# Mutating a minibinder against an archaeal PadR-like regulator

The target was a PadR-like transcriptional regulator from Archaea: MSQLPRELKKGLIELSILGILSRGRKYGLEIIKELDSLSNGFLKIKEGTLYPALHRMEARGLIESEWEIVESGIPRKYYKLTDEGIKKYEEGKKIWKVMVESMNNILGENDE

The starting design was a 94-residue helical minibinder: GDETFVERIAAAAKNPKQREEFLRLYNLAKQNEPDLTPEQREVLALLIEKALRLIAADPGSGLSEEEVSAALQMVYDGNLAKAEEFIRRRAAAQ

Computed backbone of the complex, before any changes:
């Protein structure tokens, strides 16, 4: 992850966040932990990468957020997909499939 | 006091030049002045994140991973005063 070009990393992070949130609302630390876990460390990121991405996605209307104070008294900002976010996620999955197939063909990685 | 939060974060920056830059950016952000560039805001937030993790690594700090993450959410929301107050209250309660 740390060796990817910035633009490619940004696109992967956004689609990954959409994927995480497609399964239910999450707060920032949850998203960080799930990205790390589901990617086996490949998408291990910190708040400095996550929160700017969430900010941009919210500004674009893909997600919305709500503060909630949990039992411990710790405030959590939960994020969930909007209808537009769901649409963007489904489009992103289709594009990802095409990209993987295309790159596999180009790179000679046709391991059928 | 309030200076304890700033002093603890500044002390976690072991480089004198980094400490000076942190204090300069921190003071500018506290004035609610729109003179910080997005890049400078990012640098400040990363310095605060690094410092908070060092403070939380001390068992005597009384700060959990979740509390640090909540404070960082507030910092990245642009609400440094809220983050400062939250950390001060949680550390004192421990």
């Amino acid at each position: 992850m740390s060796q990817l070009p910035r633009e490619l990393k940004k696109g992967l992070i956004e689609l990954s966040i959409l994927g995480i949130l497609s399964r239910g609302r999450k707060y920032g630390l949850e998203i960080i932990k799930e990205l790390d876990s589901l990617s086996n460390g490949f998408l291990k990121i910190k708040e400095g990468t996550l929160y700017p991405a969430l900010h941009r996605m919210e500004a674009r209307g893909l997600i919305e957020s709500e503060w909630e104070i949990v039992e411990s008294g710790i405030p959590r900002k939960y994020y969930k997909l909007t209808d537009e976010g769901i649409k963007k996620y489904e489009e992103g999955k289709k594009i990802w499939k095409v990209m993987v197939e295309s790159m596999n063909n180009i790179l000679g990685e046709n391991d059928e | 006091g309030d200076e304890t939060f700033v002093e603890r974060i500044a002390a976690a920056a072991k480089n004198p030049k980094q400490r000076e830059e942190f204090l300069r950016l921190y003071n500018l952000a506290k004035q609610n002045e729109p003179d910080l560039t997005p890049e400078q805001r990012e640098v400040l937030a990363l310095l605060i994140e690094k410092a908070l993790r060092l403070i939380a690594a001390d068992p005597g700090s009384g700060l959990s991973e979740e509390e640090v993450s909540a404070a960082l959410q507030m910092v990245y929301d642009g609400n440094l005063a809220k983050a400062e107050e939250f950390i001060r209250r949680r550390a004192a309660a421990q």

The site combined a helical surface of the target, including Leu29, Lys33, Glu47 and Tyr51, with strands bearing Trp67, Ile74, Pro75, Arg76 and Lys77. The starting binder met it mainly through helix 4, assisted by helices 3 and 5. All structures and binding outcomes here were predicted, not measured.

## Trial 1

S64A, E66Y and E67V altered three binder residues near target Ile74. Ser64 grazed it, both glutamates lay against it, and Glu66 also formed a salt bridge with target Arg76. Against the starting design, the variant likely lost on binding by a wide margin. It could not be placed reliably, although losing the salt bridge may have contributed.

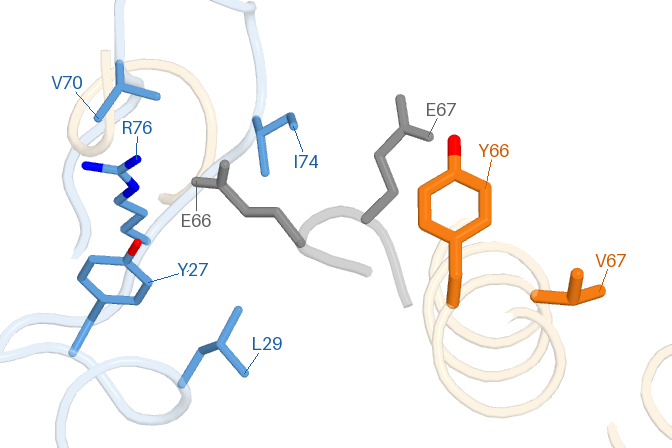
E66Y and E67V are shown with old side chains in gray, new ones in orange, and target residues including Ile74 and Arg76 in blue. Only one of the repeated predictions is pictured each time, with dashes for its possible hydrogen bonds; the description keeps to bonds found in a majority of the models.

## Trial 2

L46Y changed a leucine that skimmed target Gly48, while E65A and E66G removed the salt-bridge partners of target Lys33 and Arg76. Once these were introduced, the design became a much weaker binder in prediction. No dependable pose emerged, perhaps because two basic target residues had lost their countercharges.

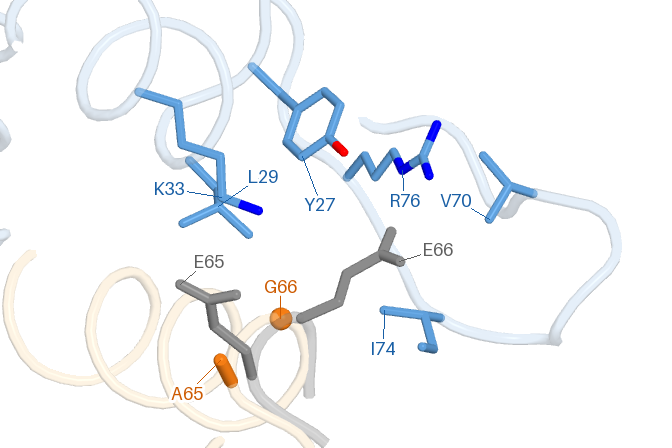
E66G and E65A are shown with target Leu29, Lys33, Ile74 and Arg76.

## Trial 3

E49D, L72F and Q73N came together. Binder Glu49 had hydrogen-bonded to the backbone of target Gly48, and Leu72 had touched target Glu47. Binder Gln73 had lain against target Tyr51, Trp67 and Lys77 and hydrogen-bonded to Tyr79. With these mutations, the modelled complex seemed far more loosely bound. Its geometry was uncertain, but the two shortened side chains may have fallen short of their partners.

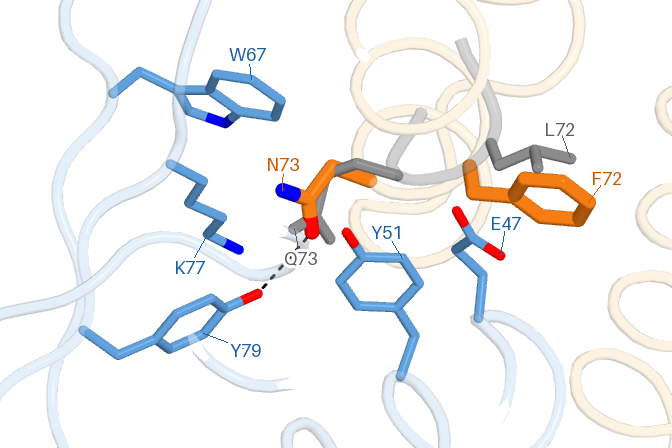
Q73N and L72F are shown with target Glu47, Tyr51, Trp67 and Tyr79.

## Trial 4

E66F, Q73W and R90L put hydrophobic residues where the binder had made polar contacts with target Arg76, Tyr79 and the Ser72 backbone, respectively. With these in place, predicted engagement of the target was far worse than for the starting design. Without a reliable pose, the loss could not be traced to any one mutation.

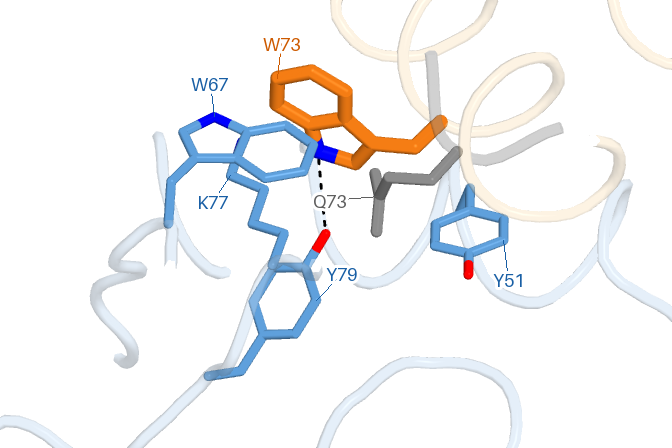
Q73W is shown with target Tyr51, Trp67, Lys77 and Tyr79.

## Trial 5

E49N and R90N shortened residues that hydrogen-bonded to the target backbone, and M74S trimmed a methionine resting on target Pro75. The computed binding call was greatly weakened relative to the starting design. Placement was unresolved, though reduced reach was a plausible cause.

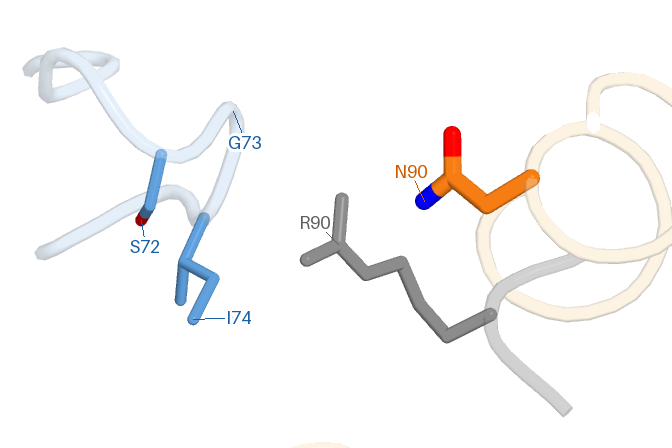
R90N is shown with target Ser72, Gly73 and Ile74.

## Trial 6

E66D, S69D and Q73D lined binder helix 4 with aspartates, at positions contacting target Arg76, Glu47 and Tyr79, respectively. Against the starting design, the variant was predicted to lose heavily on binding. No clear pose formed. Replacing the serine's hydrogen bond to target Glu47 with a like charge may have caused repulsion.

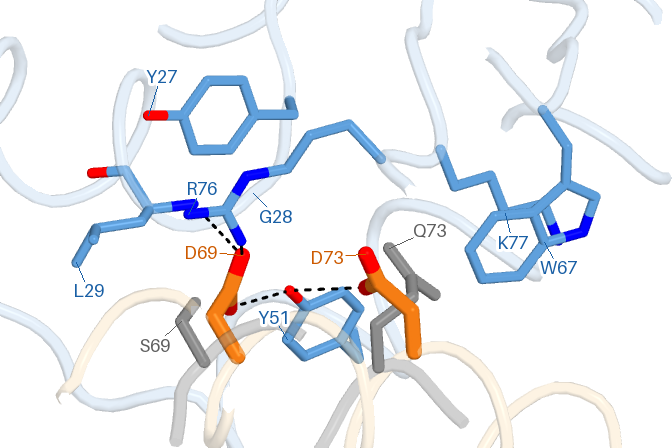
Q73D and S69D are shown with target Leu29, Tyr51, Trp67 and Lys77.

## Trial 7

Q73M, Y76F and D77G replaced the glutamine bonded to target Tyr79, a tyrosine covering target Glu47, Gly48, Tyr51 and Pro52, and an aspartate paired with target Lys77. Once mutated, the design was expected to bind much more weakly. Its position was uncertain, possibly reflecting the removal of three polar groups.

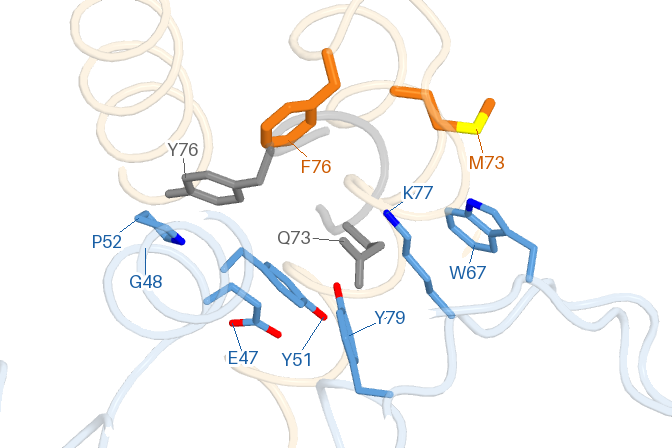
Q73M and Y76F are shown with target Gly48, Tyr51, Trp67 and Tyr79.

## Trial 8

A29M changed a residue with no stable target contact, L72I the one against target Glu47, and Q73W the glutamine among target Tyr51, Trp67, Lys77 and Tyr79. With these mutations, the modelled complex seemed more tightly bound, and the variant became the current lead.

Binder Trp73 retained those contacts, including a hydrogen bond to target Tyr79, and also reached target Gly28, Glu47, Leu50 and Leu54. Binder Ile72 still touched target Glu47, while Met29 made no lasting contact. Elsewhere, binder Glu66 met target Tyr27, Met74 met target Trp67, and Asp77 hydrogen-bonded to target Tyr51.

The large indole ring probably filled this partly aromatic pocket while preserving hydrogen bonding. However, Q73W was never tested alone, and trial 4 showed that it was insufficient alongside E66F and R90L.

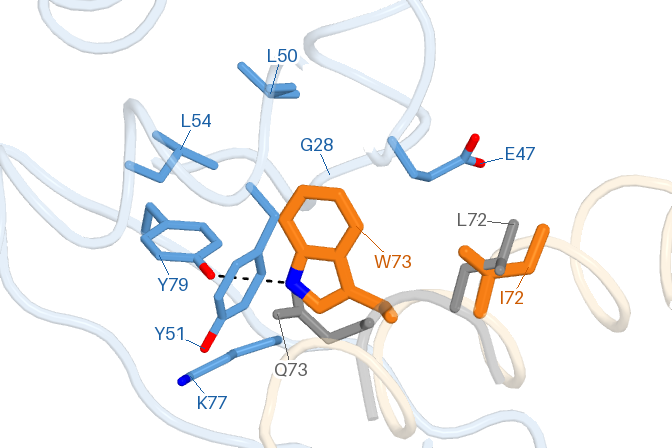
Q73W and L72I are shown with target Glu47, Leu50, Tyr51, Leu54 and Tyr79.

## Trial 9

F5Y, L28I and L47P changed residues in binder helices 1, 2 and 3, none of which consistently touched the target. With these in place, predicted engagement was far better than for the current lead, and all three were carried forward.

Binder Tyr5 now rested on target Pro75, whereas Ile28 and Pro47 made no stable contact. Binder Glu42, Ala70 and Ala83 gained contacts with target Pro52, Pro75 and Trp67, respectively. Binder Tyr76 left target Glu47, and Phe86 left target Ile74 and Pro75.

Aromatic rings stack well on proline, which may have favored the new tyrosine. The scattered changes also suggested a shift in fit, perhaps because the introduced proline bent helix 3. The individual contributions remained unresolved.

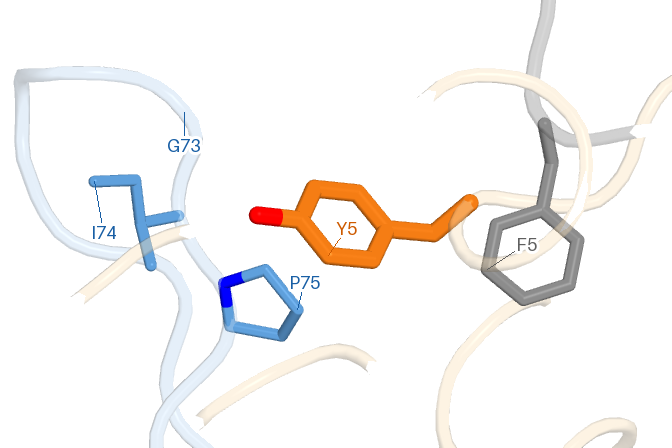
F5Y is shown with target Gly73, Ile74 and Pro75.

## Trial 10

E42G removed a side chain touching target Pro52, while E65Q and E66D altered the partners of target Lys33 and Arg76. The computed binding call was sharply weakened relative to the current lead.

Binder Gly42 lost its contact, and Gln65 kept target Leu29 but lost the salt bridge. Binder Asp66 retained target Arg76 and Ile74 but no longer reached Tyr27 or Leu29. The hydrogen bond to target Gly48 and the tryptophan's contact with target Lys77 also disappeared. Both charge and side-chain length probably mattered.

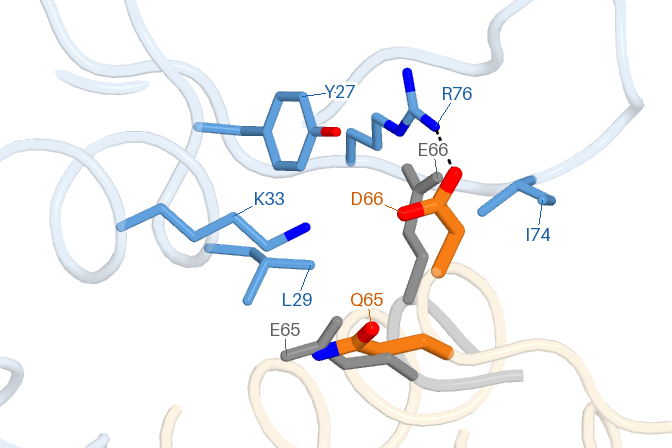
E66D and E65Q are shown with target Tyr27, Leu29, Lys33 and Arg76.

## Trial 11

E42F, E49Y and Y76N changed residues contacting target Pro52, the Gly48 backbone, and Gly48 and Tyr51, respectively. Against the current lead, the variant was predicted to lose substantially on binding.

Binder Phe42 covered target Gly48 and Pro52, Tyr49 touched target Gly48 without the hydrogen bond, and Asn76 met target Tyr51 with a backbone hydrogen bond. Binder Phe86 and Arg90 regained target Pro75 and Ser72, but binder Tyr5, Asp77 and Ala83 lost packing against target Pro75, Tyr51 and Trp67. The fit gained in trial 9 appeared partly undone.

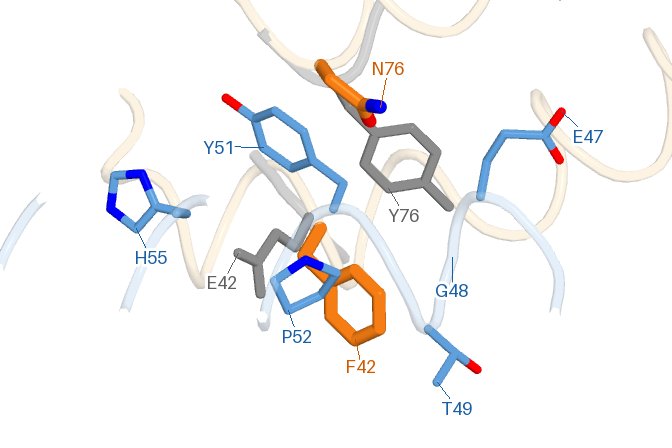
Y76N and E42F are shown with target Gly48, Tyr51 and Pro52.

## Trial 12

E67I, A70G and I72H replaced residues lying against target Ile74, Pro75 and Glu47, respectively. With these mutations, the modelled complex seemed much more loosely bound than the current lead. No trustworthy contacts were available to explain this, although glycine may have destabilized binder helix 4.

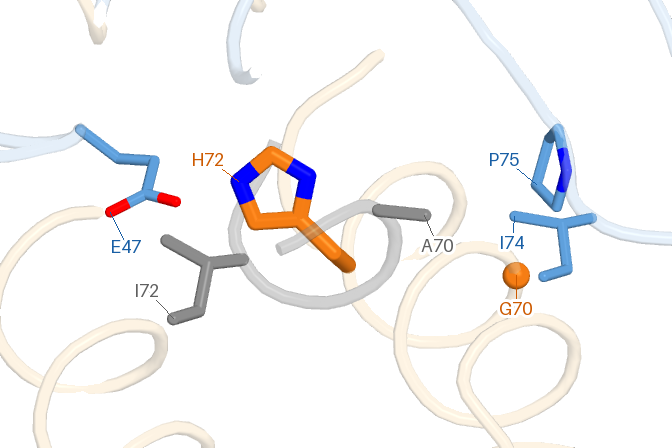
A70G and I72H are shown with target Glu47, Ile74 and Pro75.

## Trial 13

Y5V removed the ring on target Pro75, S69Q enlarged the serine bonded to target Glu47, and W73Q returned the pocket residue to glutamine. With these in place, predicted engagement was far worse than for the current lead. The binder found no convincing position, plausibly because two aromatic contacts were gone.

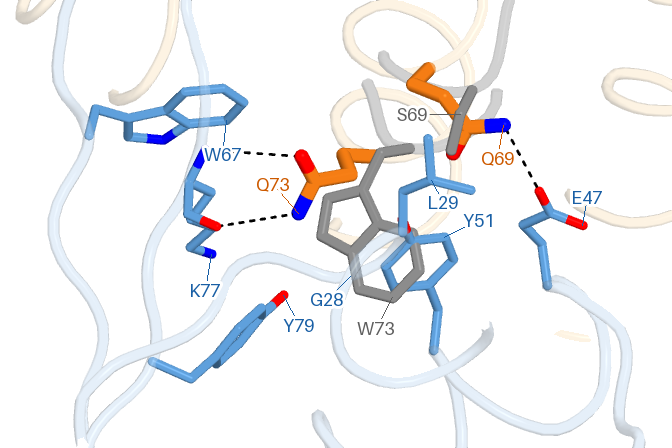
W73Q and S69Q are shown with target Leu29, Glu47, Tyr51 and Tyr79.

## Trial 14

Y5V, W73D and Y76F altered the binder's aromatic residues on target Pro75, in the pocket, and against target Gly48 and Tyr51. The computed binding call fell far below that of the current lead. The pose was indeterminate, but a small charged residue would probably suit the pocket poorly.

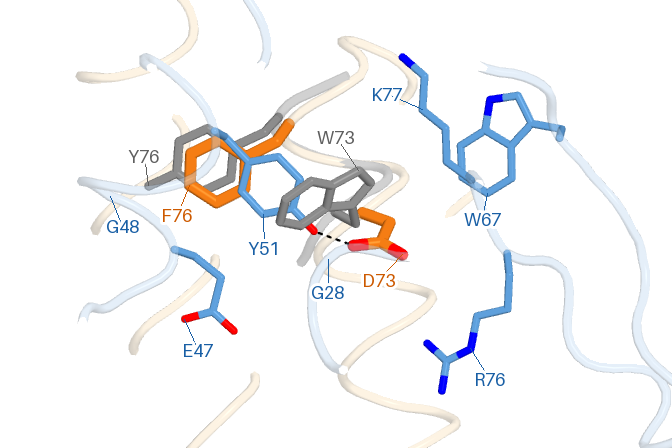
W73D and Y76F are shown with target Glu47, Gly48, Tyr51 and Trp67.

## Trial 15

E66D shortened the partner of target Arg76, Y76F removed the hydroxyl from the ring beside target Tyr51, and F86R replaced a residue brushing target Trp67 and Glu68. Once these were introduced, predicted binding became far weaker than for the current lead. No reliable pose was obtained, leaving the cause unexplained.

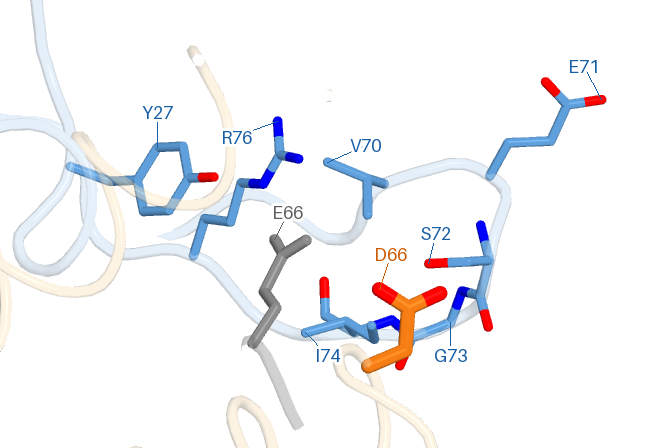
E66D is shown with target Tyr27, Ile74 and Arg76.

## Trial 16

A83R, F86Y and R90A changed binder helix 5. The alanine had sat against target Trp67, while the other two residues only grazed that strand. With these mutations, the modelled complex seemed far more loosely bound than the current lead. Its arrangement was uncertain, though arginine may have been too bulky for the alanine's place.

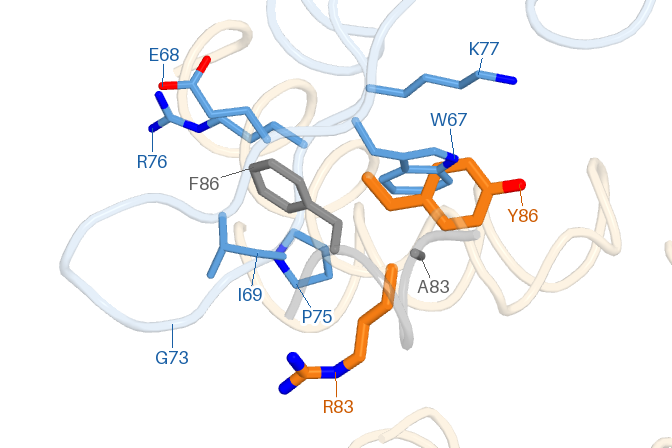
A83R and F86Y are shown with target Trp67, Glu68, Ile69 and Pro75.

## Final design and target preferences

The best design came from trial 9, carried F5Y, L28I, A29M, L47P, L72I and Q73W, and was predicted to bind far better than the start: GDETYVERIAAAAKNPKQREEFLRLYNIMKQNEPDLTPEQREVLALPIEKALRLIAADPGSGLSEEEVSAAIWMVYDGNLAKAEEFIRRRAAAQ

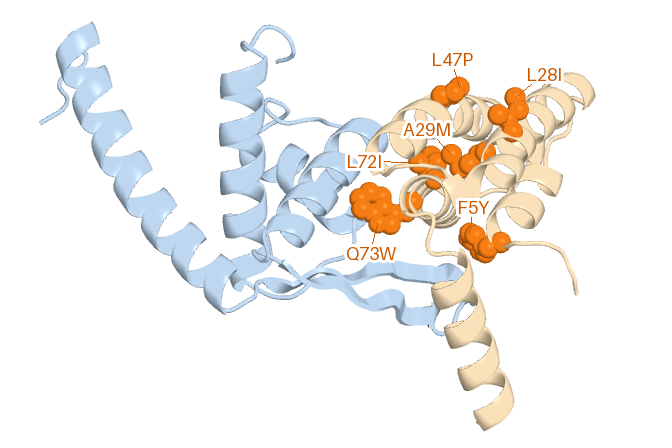
The final complex is shown with the target in pale blue, the binder in pale orange, and side chains differing from the start as orange spheres.

The final interface was confidently modelled and centered on binder helix 4. The predictions favored tryptophan at binder position 73, filling the pocket around target Tyr51 and Trp67 and hydrogen-bonding to Tyr79. Around it, they favored acidic binder residues Glu65, Glu66 and Asp77 opposite target Lys33, Arg76 and Lys77. Binder Arg53 and the small, polar Ser69 met target Glu47, while binder Glu49 bonded to the target backbone.

The favored packing used tyrosines at binder positions 5 and 76, against target Pro75 and Tyr51, and compact alanines at 70 and 83, against target Pro75 and Trp67. Binder Ile28, Met29 and Pro47 may have helped indirectly.

The predictions disfavored combinations that shortened or neutralized the interface acids, placed small polar residues at binder position 73, enlarged positions 69 or 83, or replaced binder Tyr76. Because mutations were always tested in threes, these preferences were better supported for combinations than for single residues.